# Side-chain swaps in a minibinder against a glycosyl hydrolase

The target, from an Actinomycetes glycosyl hydrolase: MAWAAGQDGGPVTPPDDSTGRITGYGGKCVDVAGASSANGAAVQLYDCNGTDAQRWTAGGDSTLKALGKCLDITAAGTANGTKVQLYDCNGSGAQVWQHRSSGELFNPASGKCLDATGPSSANGTRLQIWTCYAAANQQWTLPA

The starting 64-residue minibinder: QEFDGIEKGDYTAEELRLMIGGVEEKVERTEARIAAGEDTAETRAWLAFFREALAILQRRLAEQ

Backbone model:
């Protein structure tokens, strides 16, 4: 390869860009409800089905993108139970996700982790932020 | 399995106290849902899950 990934921003994919499913609690996939690309579309757990509603790009800018938009904490909230949604990528801290070795997806702006409500793995289970406690409903596998 | 992250992770006492606080709030909210009439096998399973998480965290804190 004539360019090294991430060294000069050349035509190769930047480091850490990966596209695929994100799996979590109960072996379910992170899913945009109804495959809606509307701002505010609910993000949930759902049976893995191979659709674009479940196809996430883990970007080098620490975002998680699906359907041309970003995984977003509603209204940049910081409270436990604040729901996560799909929203226009805007560079804000509400859209920054750091995948920890524990499997947690940590949002530094809120100090909280991505959390499957409940914990439930029922189809339609909403994703939210909550104090990180490293149990299975806060553990996520990102695309390689 | 569900609690491997809690069991196997390397946490300071301060981190354990923060984790405990977050799980205590989960317990409280689930208890409140049950008290408000959502008393189902599912909500009882949620409560049991968080009570077990809490017990493990408290044990680990006591071992510090």
């Amino acid at each position: 390869m004539a360019w090294a990934a991430g060294q000069d921003g050349g035509p190769v994919t930047p480091p850490d860009d990966s596209t695929g499913r994100i799996t979590g609690y109960g072996g379910k996939c992170v899913d945009v409800a109804g495959a809606s690309s509307a701002n505010g579309a609910a993000v949930q757990l759902y049976d893995c089905n191979g659709t674009d509603a479940q196809r996430w790009t883990a970007g080098g800018d620490s975002t998680l993108k699906a359907l041309g938009k970003c995984l977003d904490i509603t209204a940049a909230g910081t409270a436990n139970g604040t729901k996560v949604q799909l929203y226009d990528c805007n560079g804000s801290g509400a859209q920054v996700w750091q995948h920890r070795s524990s499997g947690e997806l940590f949002n530094p702006a809120s100090g909280k982790c991505l959390d499957a409500t409940g914990p439930s793995s029922a189809n339609g289970t909403r994703l939210q932020i909550w104090t990180c406690y490293a149990a299975a409903n806060q553990q996520w596998t990102l695309p390689a | 399995q569900e609690f491997d992250g809690i069991e196997k992770g390397d946490y300071t006492a301060e981190e354990l106290r923060l984790m405990i606080g977050g799980v205590e709030e989960k317990v409280e909210r689930t208890e409140a849902r049950i008290a408000a009439g959502e008393d189902t096998a599912e909500t009882r399973a949620w409560l049991a899950f968080f009570r077990e998480a809490l017990a493990i965290l408290q044990r680990r804190l006591a071992e510090q």

The site includes the target's aromatic residues Y25, W130 and Y133, its acidic D115 and the surrounding loops. The binder's second helix lies against target W130 and Y133, its third covers target G118 and P119, and its N-terminus reaches target Y25, A135 and A136.

Every structure and outcome here comes from computation rather than measurement. Each mutant is made from the best design so far and compared with it.

## 1. G22I and F50V

Where does the G22I, F50V mutant stand relative to the starting design?

Result: Far behind in predicted binding, with no reliable placement on the target. Originally, binder G22 makes a backbone hydrogen bond to target W130, and binder F50 rests on target G118, P119 and Y133. Isoleucine may crowd the close approach that glycine allows, though this mutant cannot separate the swaps.

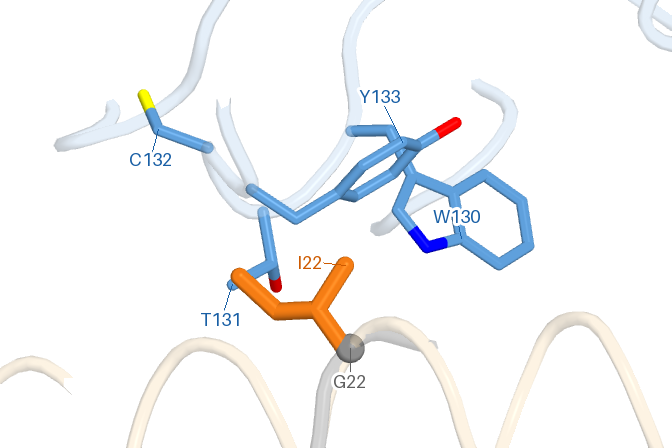
G22I is laid onto the earlier pose, with the old residue gray, the new one orange and target W130, T131, C132 and Y133 blue. Here and below, any dashes link polar atoms that lie close in one sampled model; the text goes by what most predictions agree on, which may be fewer bonds.

## 2. E2P

Does E2P make this a better or a worse binder?

Result: Neither; predicted binding stays comparable, and the swap is not kept. Proline retains the backbone hydrogen bond to target A136 but gives up glutamate's contacts with target Y25, while binder I6 leaves target A135. Those side-chain contacts appear dispensable.

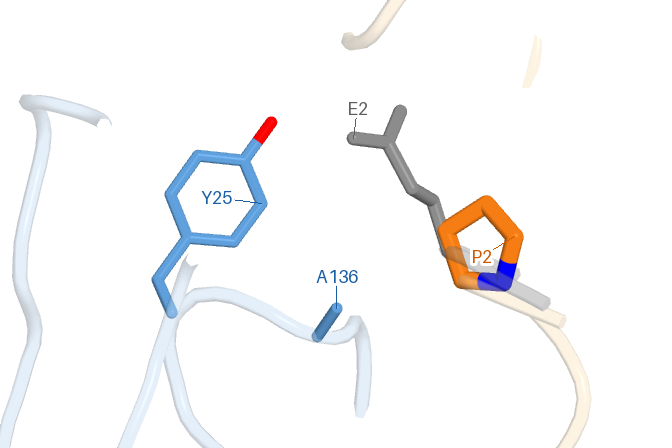
E2P is shown beside target Y25 and A136.

## 3. E2Y and M19I

Would the E2Y, M19I mutant bind less well than the best design so far?

Result: Yes, far less well in the prediction, which finds no dependable pose. Binder M19 normally lies against target Y133. Branched isoleucine may fit that ring less readily than flexible methionine, or tyrosine may be too bulky near target Y25.

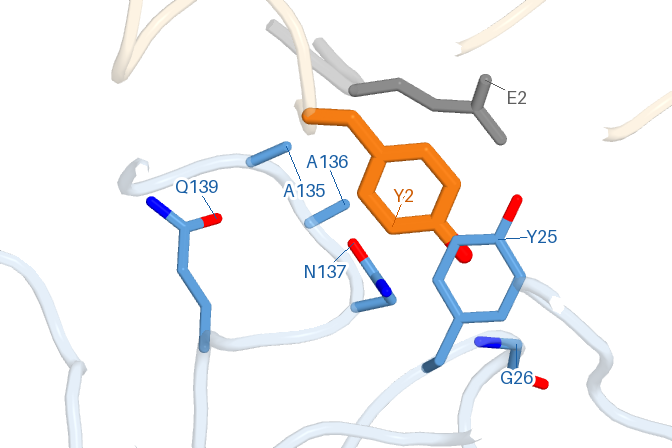
E2Y is laid onto the earlier pose near target Y25, A135 and A136.

## 4. G5E and W46D

How does binding shift, if at all, with G5E and W46D?

Result: Predicted binding drops sharply, and the pose becomes uncertain. Binder G5 only grazes target A134 and Q139, whereas binder W46 covers target G118 and P119 and hydrogen-bonds to the latter's backbone. Losing that ring or adding either charge could be responsible.

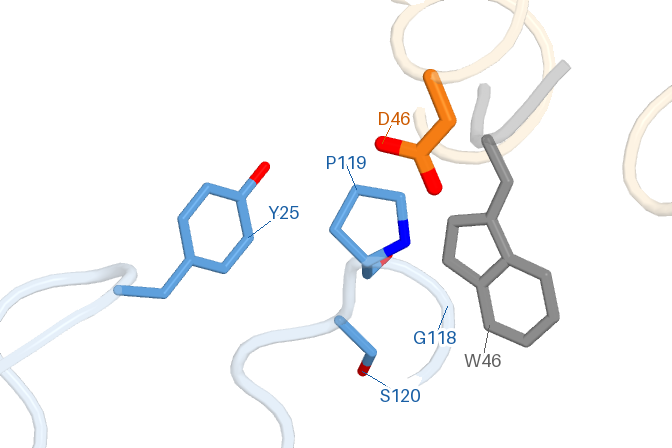
W46D is shown with target Y25, G118, P119 and S120.

## 5. E2K and E25K

Where do E2K and E25K leave the binder relative to the best design so far?

Result: Far behind, as modelled. Binder E25 hydrogen-bonds to target N80 and leans on target W130, but lysine merely brushes them. Binder K2 keeps only the backbone bond to target A136. Lysine's side chain cannot accept a hydrogen bond as glutamate's can, which may matter at either position.

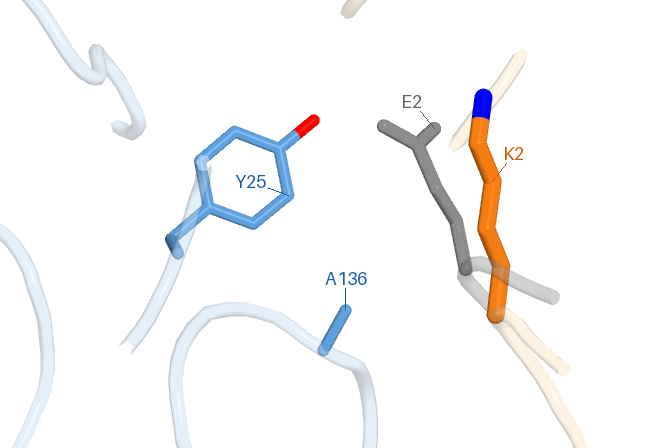
E2K appears beside target Y25 and A136.

## 6. E2W

Is the binder better or worse with E2W?

Result: Worse, by prediction. Tryptophan leaves target Y25 and A136 for target Y133 and A134, hydrogen-bonding to their backbones. The pose shifts: binder R33 reaches target G118 and P119, while binder I6, M19 and E25 lose contacts. The large ring seems to gain its new partners at the expense of the original fit.

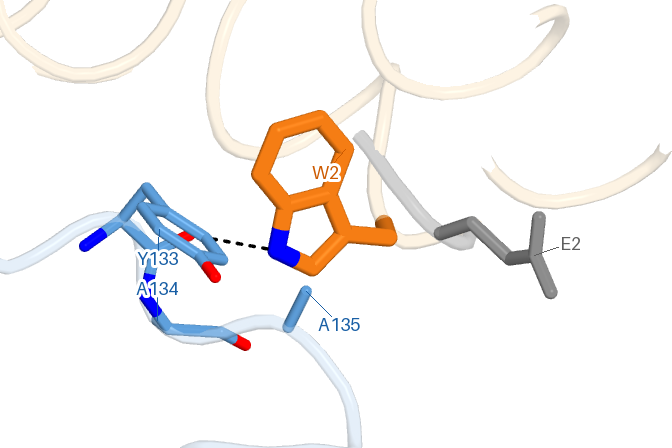
E2W is shown near target Y133, A134 and A135, with the old binder laid onto the new pose.

## 7. G5T, G22W and K26L

Would G5T, G22W and K26L together weaken binding?

Result: Yes, predicted binding is far weaker, without a trustworthy pose. Binder K26 forms a salt bridge with target D115 and lies against target W130 and Y133. Leucine cannot supply that charge, and tryptophan may not fit at binder position 22, but no swap is tested alone.

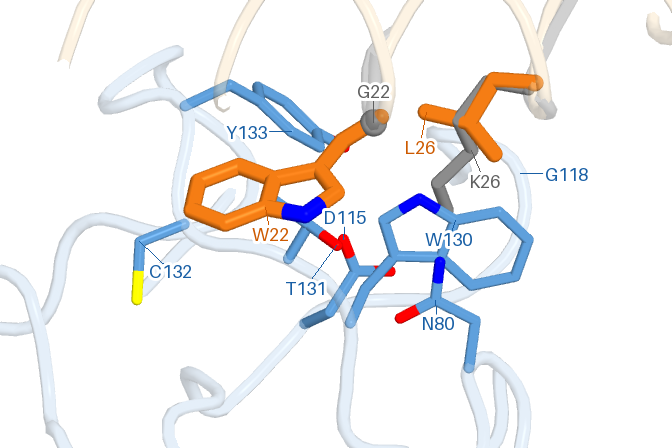
K26L and G22W are laid onto the earlier pose near target D115, W130 and Y133.

## 8. E2A, G5Y and F50I

What happens to binding with E2A, G5Y and F50I?

Result: Computed binding falls steeply, and no convincing complex emerges. The swaps shorten the side chain facing target Y25, add bulk near target A134 and remove a ring from target P119. Their separate effects are unknown.

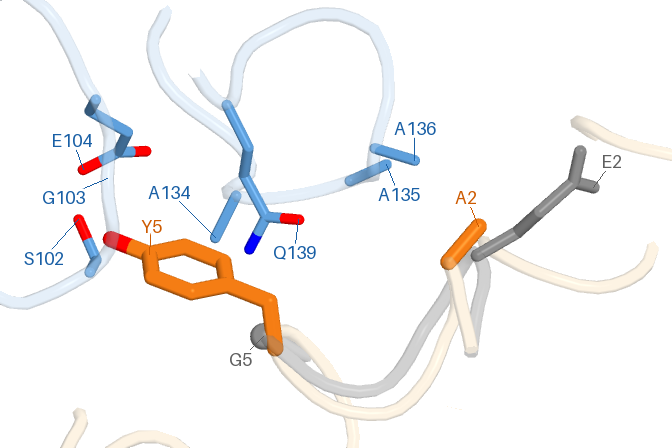
G5Y and E2A are laid onto the earlier pose near target A134, A135, A136 and Q139.

## 9. L18Y

How does the L18Y mutant rank against the best design so far?

Result: Far behind in predicted binding. Leucine hardly reaches target T131, whereas tyrosine rests against it and hydrogen-bonds to the backbone of target G111. These added contacts do not explain the decline.

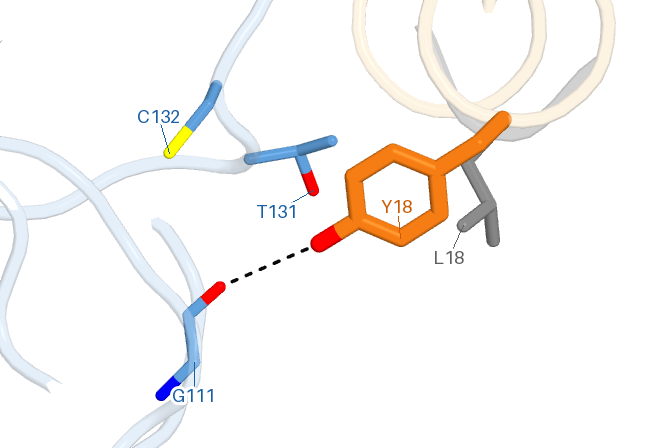
L18Y is shown with target G111, T131 and C132.

## 10. E2Q, K26E and W46Y

Do E2Q, K26E and W46Y make a better or a worse binder?

Result: A far worse one is predicted, with no settled placement. K26E replaces the positive partner of target D115 with another acid. Repulsion is a plausible cause, although the contacts with target Y25 and P119 may be disturbed too.

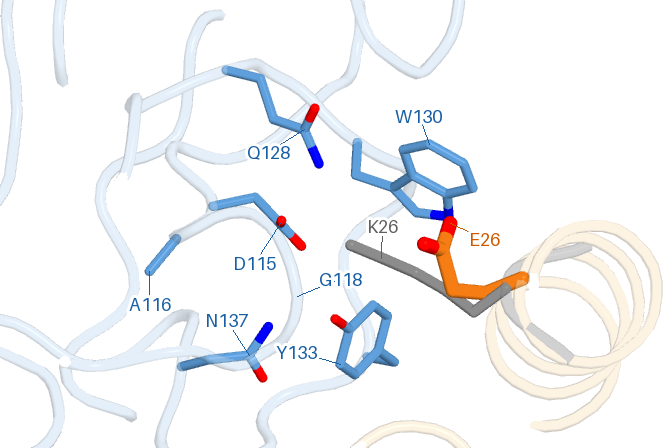
K26E is laid onto the earlier pose near target D115, W130 and Y133.

## 11. E2P, A41P and E63Q

Would the E2P, A41P, E63Q mutant bind less well?

Result: No, it is expected to bind about as well, and the starting design stays. Proline again preserves the backbone bond to target A136. Binder positions 41 and 63, in the third helix, make no lasting target contact before or after, which may explain their tolerance.

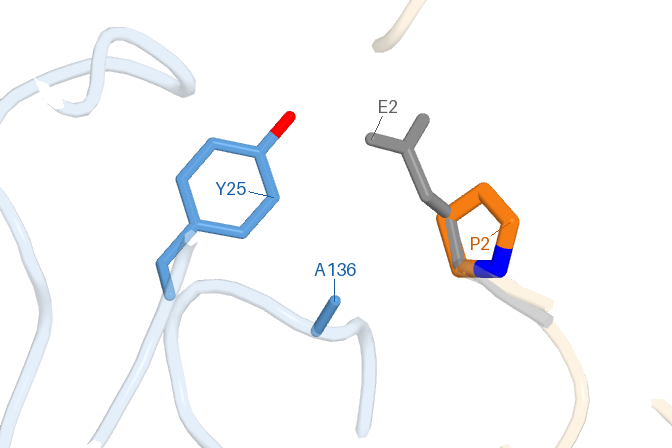
E2P appears with target Y25 and A136.

## 12. E2M, G22M and K26Y

Which way, if any, does binding move with E2M, G22M and K26Y?

Result: Far downward in the prediction, leaving the pose unresolved. As in mutant 7, a side chain replaces glycine beside target W130 and the salt bridge to target D115 becomes impossible. Either could hurt, and E2M may contribute.

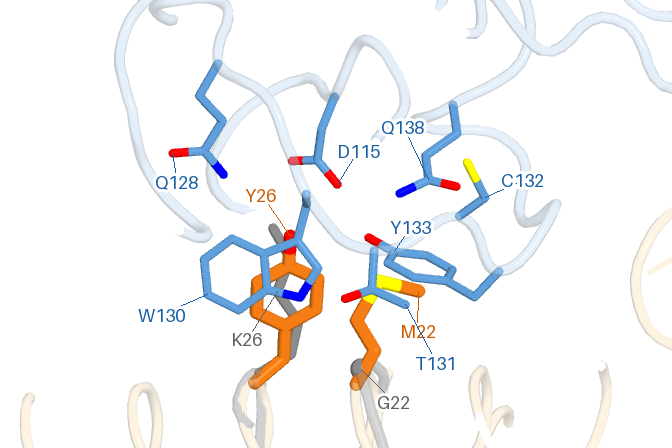
K26Y and G22M are laid onto the earlier pose near target D115, W130 and Y133.

## 13. W46Y and F50V

Where does the W46Y, F50V mutant stand against the best design so far?

Result: Ahead in predicted binding, so both swaps are carried forward. Binder Y46 loses tryptophan's hydrogen bond but lies along target G118, P119 and S120, while binder V50 only skims the surface. Binder R29 gains a hydrogen bond to the backbone of target N80, and binder F49 meets target Y25.

Smaller side chains may let the helices settle more comfortably. Both swaps appeared in earlier failures, which points suspicion toward their companions in mutants 1 and 10.

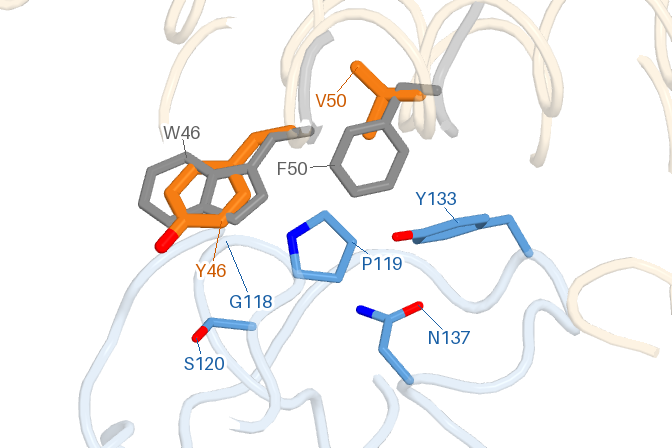
W46Y and F50V are shown with target G118, P119, S120 and Y133.

## 14. E2Q, L18E and Y46R

Does the binder become better or worse with E2Q, L18E and Y46R?

Result: Better, as computed, and all three are kept. Binder Q2 preserves the hydrogen bonds to target Y25 and A136, and binder E18 still just grazes target T131. Binder R46 rests only on target G118. Binder F3 gains contact with target A135 as binder A53 leaves target Y133. No single swap can take the credit.

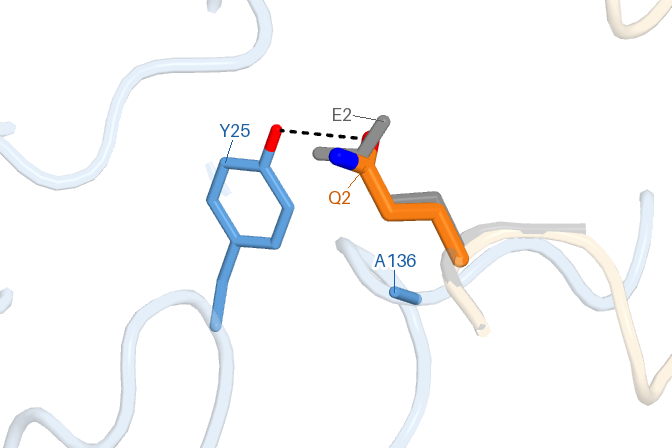
E2Q is shown beside target Y25 and A136.

## 15. E15D

Would the E15D mutant bind less well than the best design so far?

Result: No, predicted binding is about the same, and the swap is not adopted. Neither acid at binder position 15 steadily touches the target, so shortening this second-helix side chain probably changes little.

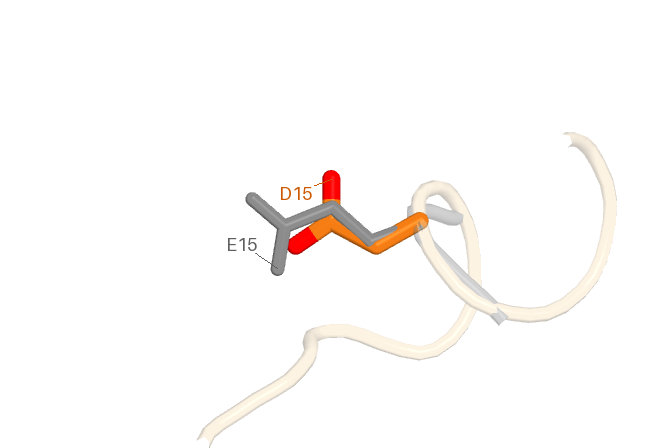
E15D is shown with no target residue close enough to draw.

## 16. V50F

How does binding shift, if at all, with V50F?

Result: Modelled binding shifts far downward, so valine stays. Phenylalanine regains its contacts with target G118, P119 and Y133, but binder K26 loses a hydrogen bond to target Y133 and binder F49 parts from target Y25. This lone swap shows that valine is favored in this background, perhaps because the ring displaces more useful neighboring contacts.

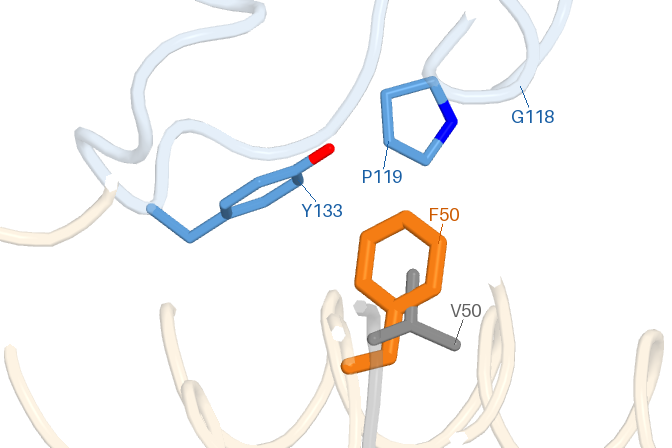
V50F is shown against target G118, P119 and Y133.

## 17. R46E

Where does R46E place the binder relative to the best design so far?

Result: Ahead, by prediction, and the swap is carried forward. Both side chains rest on target G118, and binder Q2 loses its hydrogen bond to target Y25, so these contacts do not explain the gain. Glutamate's charge or smaller size may suit the local surroundings.

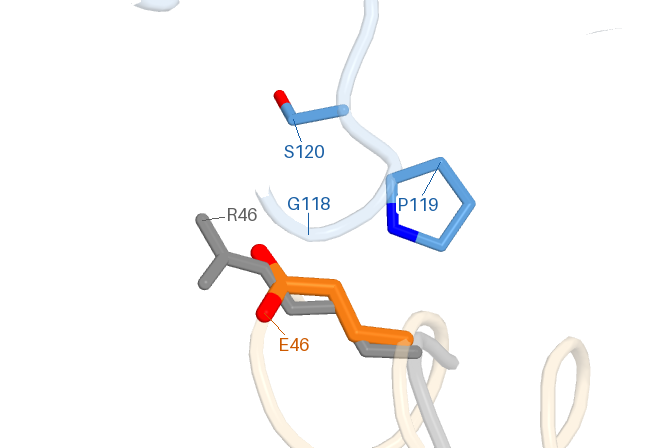
R46E is shown beside target G118, P119 and S120.

## 18. K26E and V50F

Do K26E and V50F yield a better or a worse binder?

Result: A far worse predicted binder, with no credible pose, so neither is kept. V50F is already harmful alone, leaving the cost of K26E uncertain. Glutamate would nevertheless forfeit the salt bridge to target D115 and could repel it.

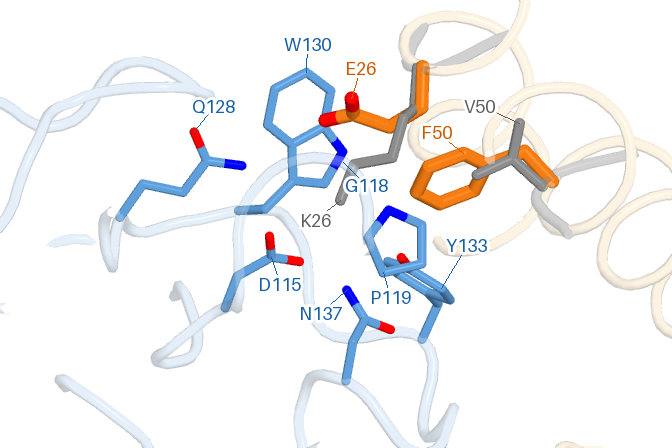
K26E and V50F are laid onto the earlier pose near target D115, P119, W130 and Y133.

## The final design

The overall best is mutant 17, which differs from the start by E2Q, L18E, W46E and F50V. It is predicted to bind far better than the starting design, with a confidently modelled interface.

Its sequence: QQFDGIEKGDYTAEELREMIGGVEEKVERTEARIAAGEDTAETRAELAFVREALAILQRRLAEQ

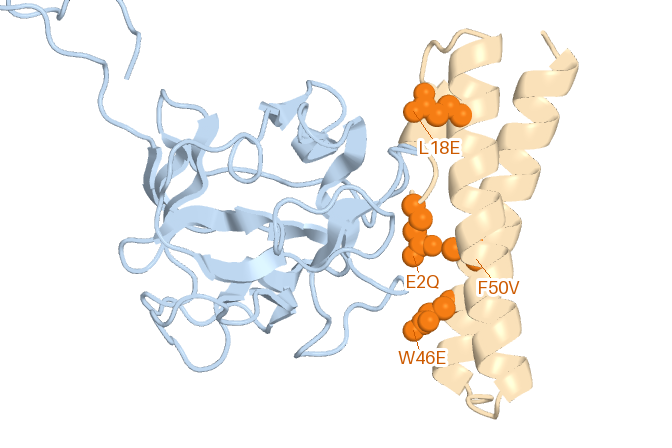
The final complex shows the target in pale blue, the binder in pale orange and the changed side chains as orange spheres.

## What does this target want from a binder?

The predictions favor a second helix fitted closely against target W130 and Y133. Binder G22 offers a backbone hydrogen bond, hydrophobic M19 and V23 cover target Y133, and positive K26 pairs with target D115. The long polar side chains of binder E25 and R29 lie on target W130 and hydrogen-bond to target N80. Every mutant altering binder position 19, 22, 25 or 26 fares far worse, although each also carries other swaps.

On the third helix, the predictions favor small, hydrophobic valine at position 50 and glutamate over arginine at 46. Aromatic binder F49 spans target Y25, P119, A135 and N137, while binder E42 hydrogen-bonds to target S120 and small binder A53 meets target Y133 in the final model. At binder position 2, glutamate, glutamine and proline all support the backbone bond to target A136.

The predictions argue against tryptophan at binder position 2, tyrosine at 18 and restoring phenylalanine at 50, and more tentatively against bulk at 22 or losing the positive charge at 26. All three aromatic swaps make new contacts yet lower predicted binding, so a side chain is best judged by the fit of the whole interface.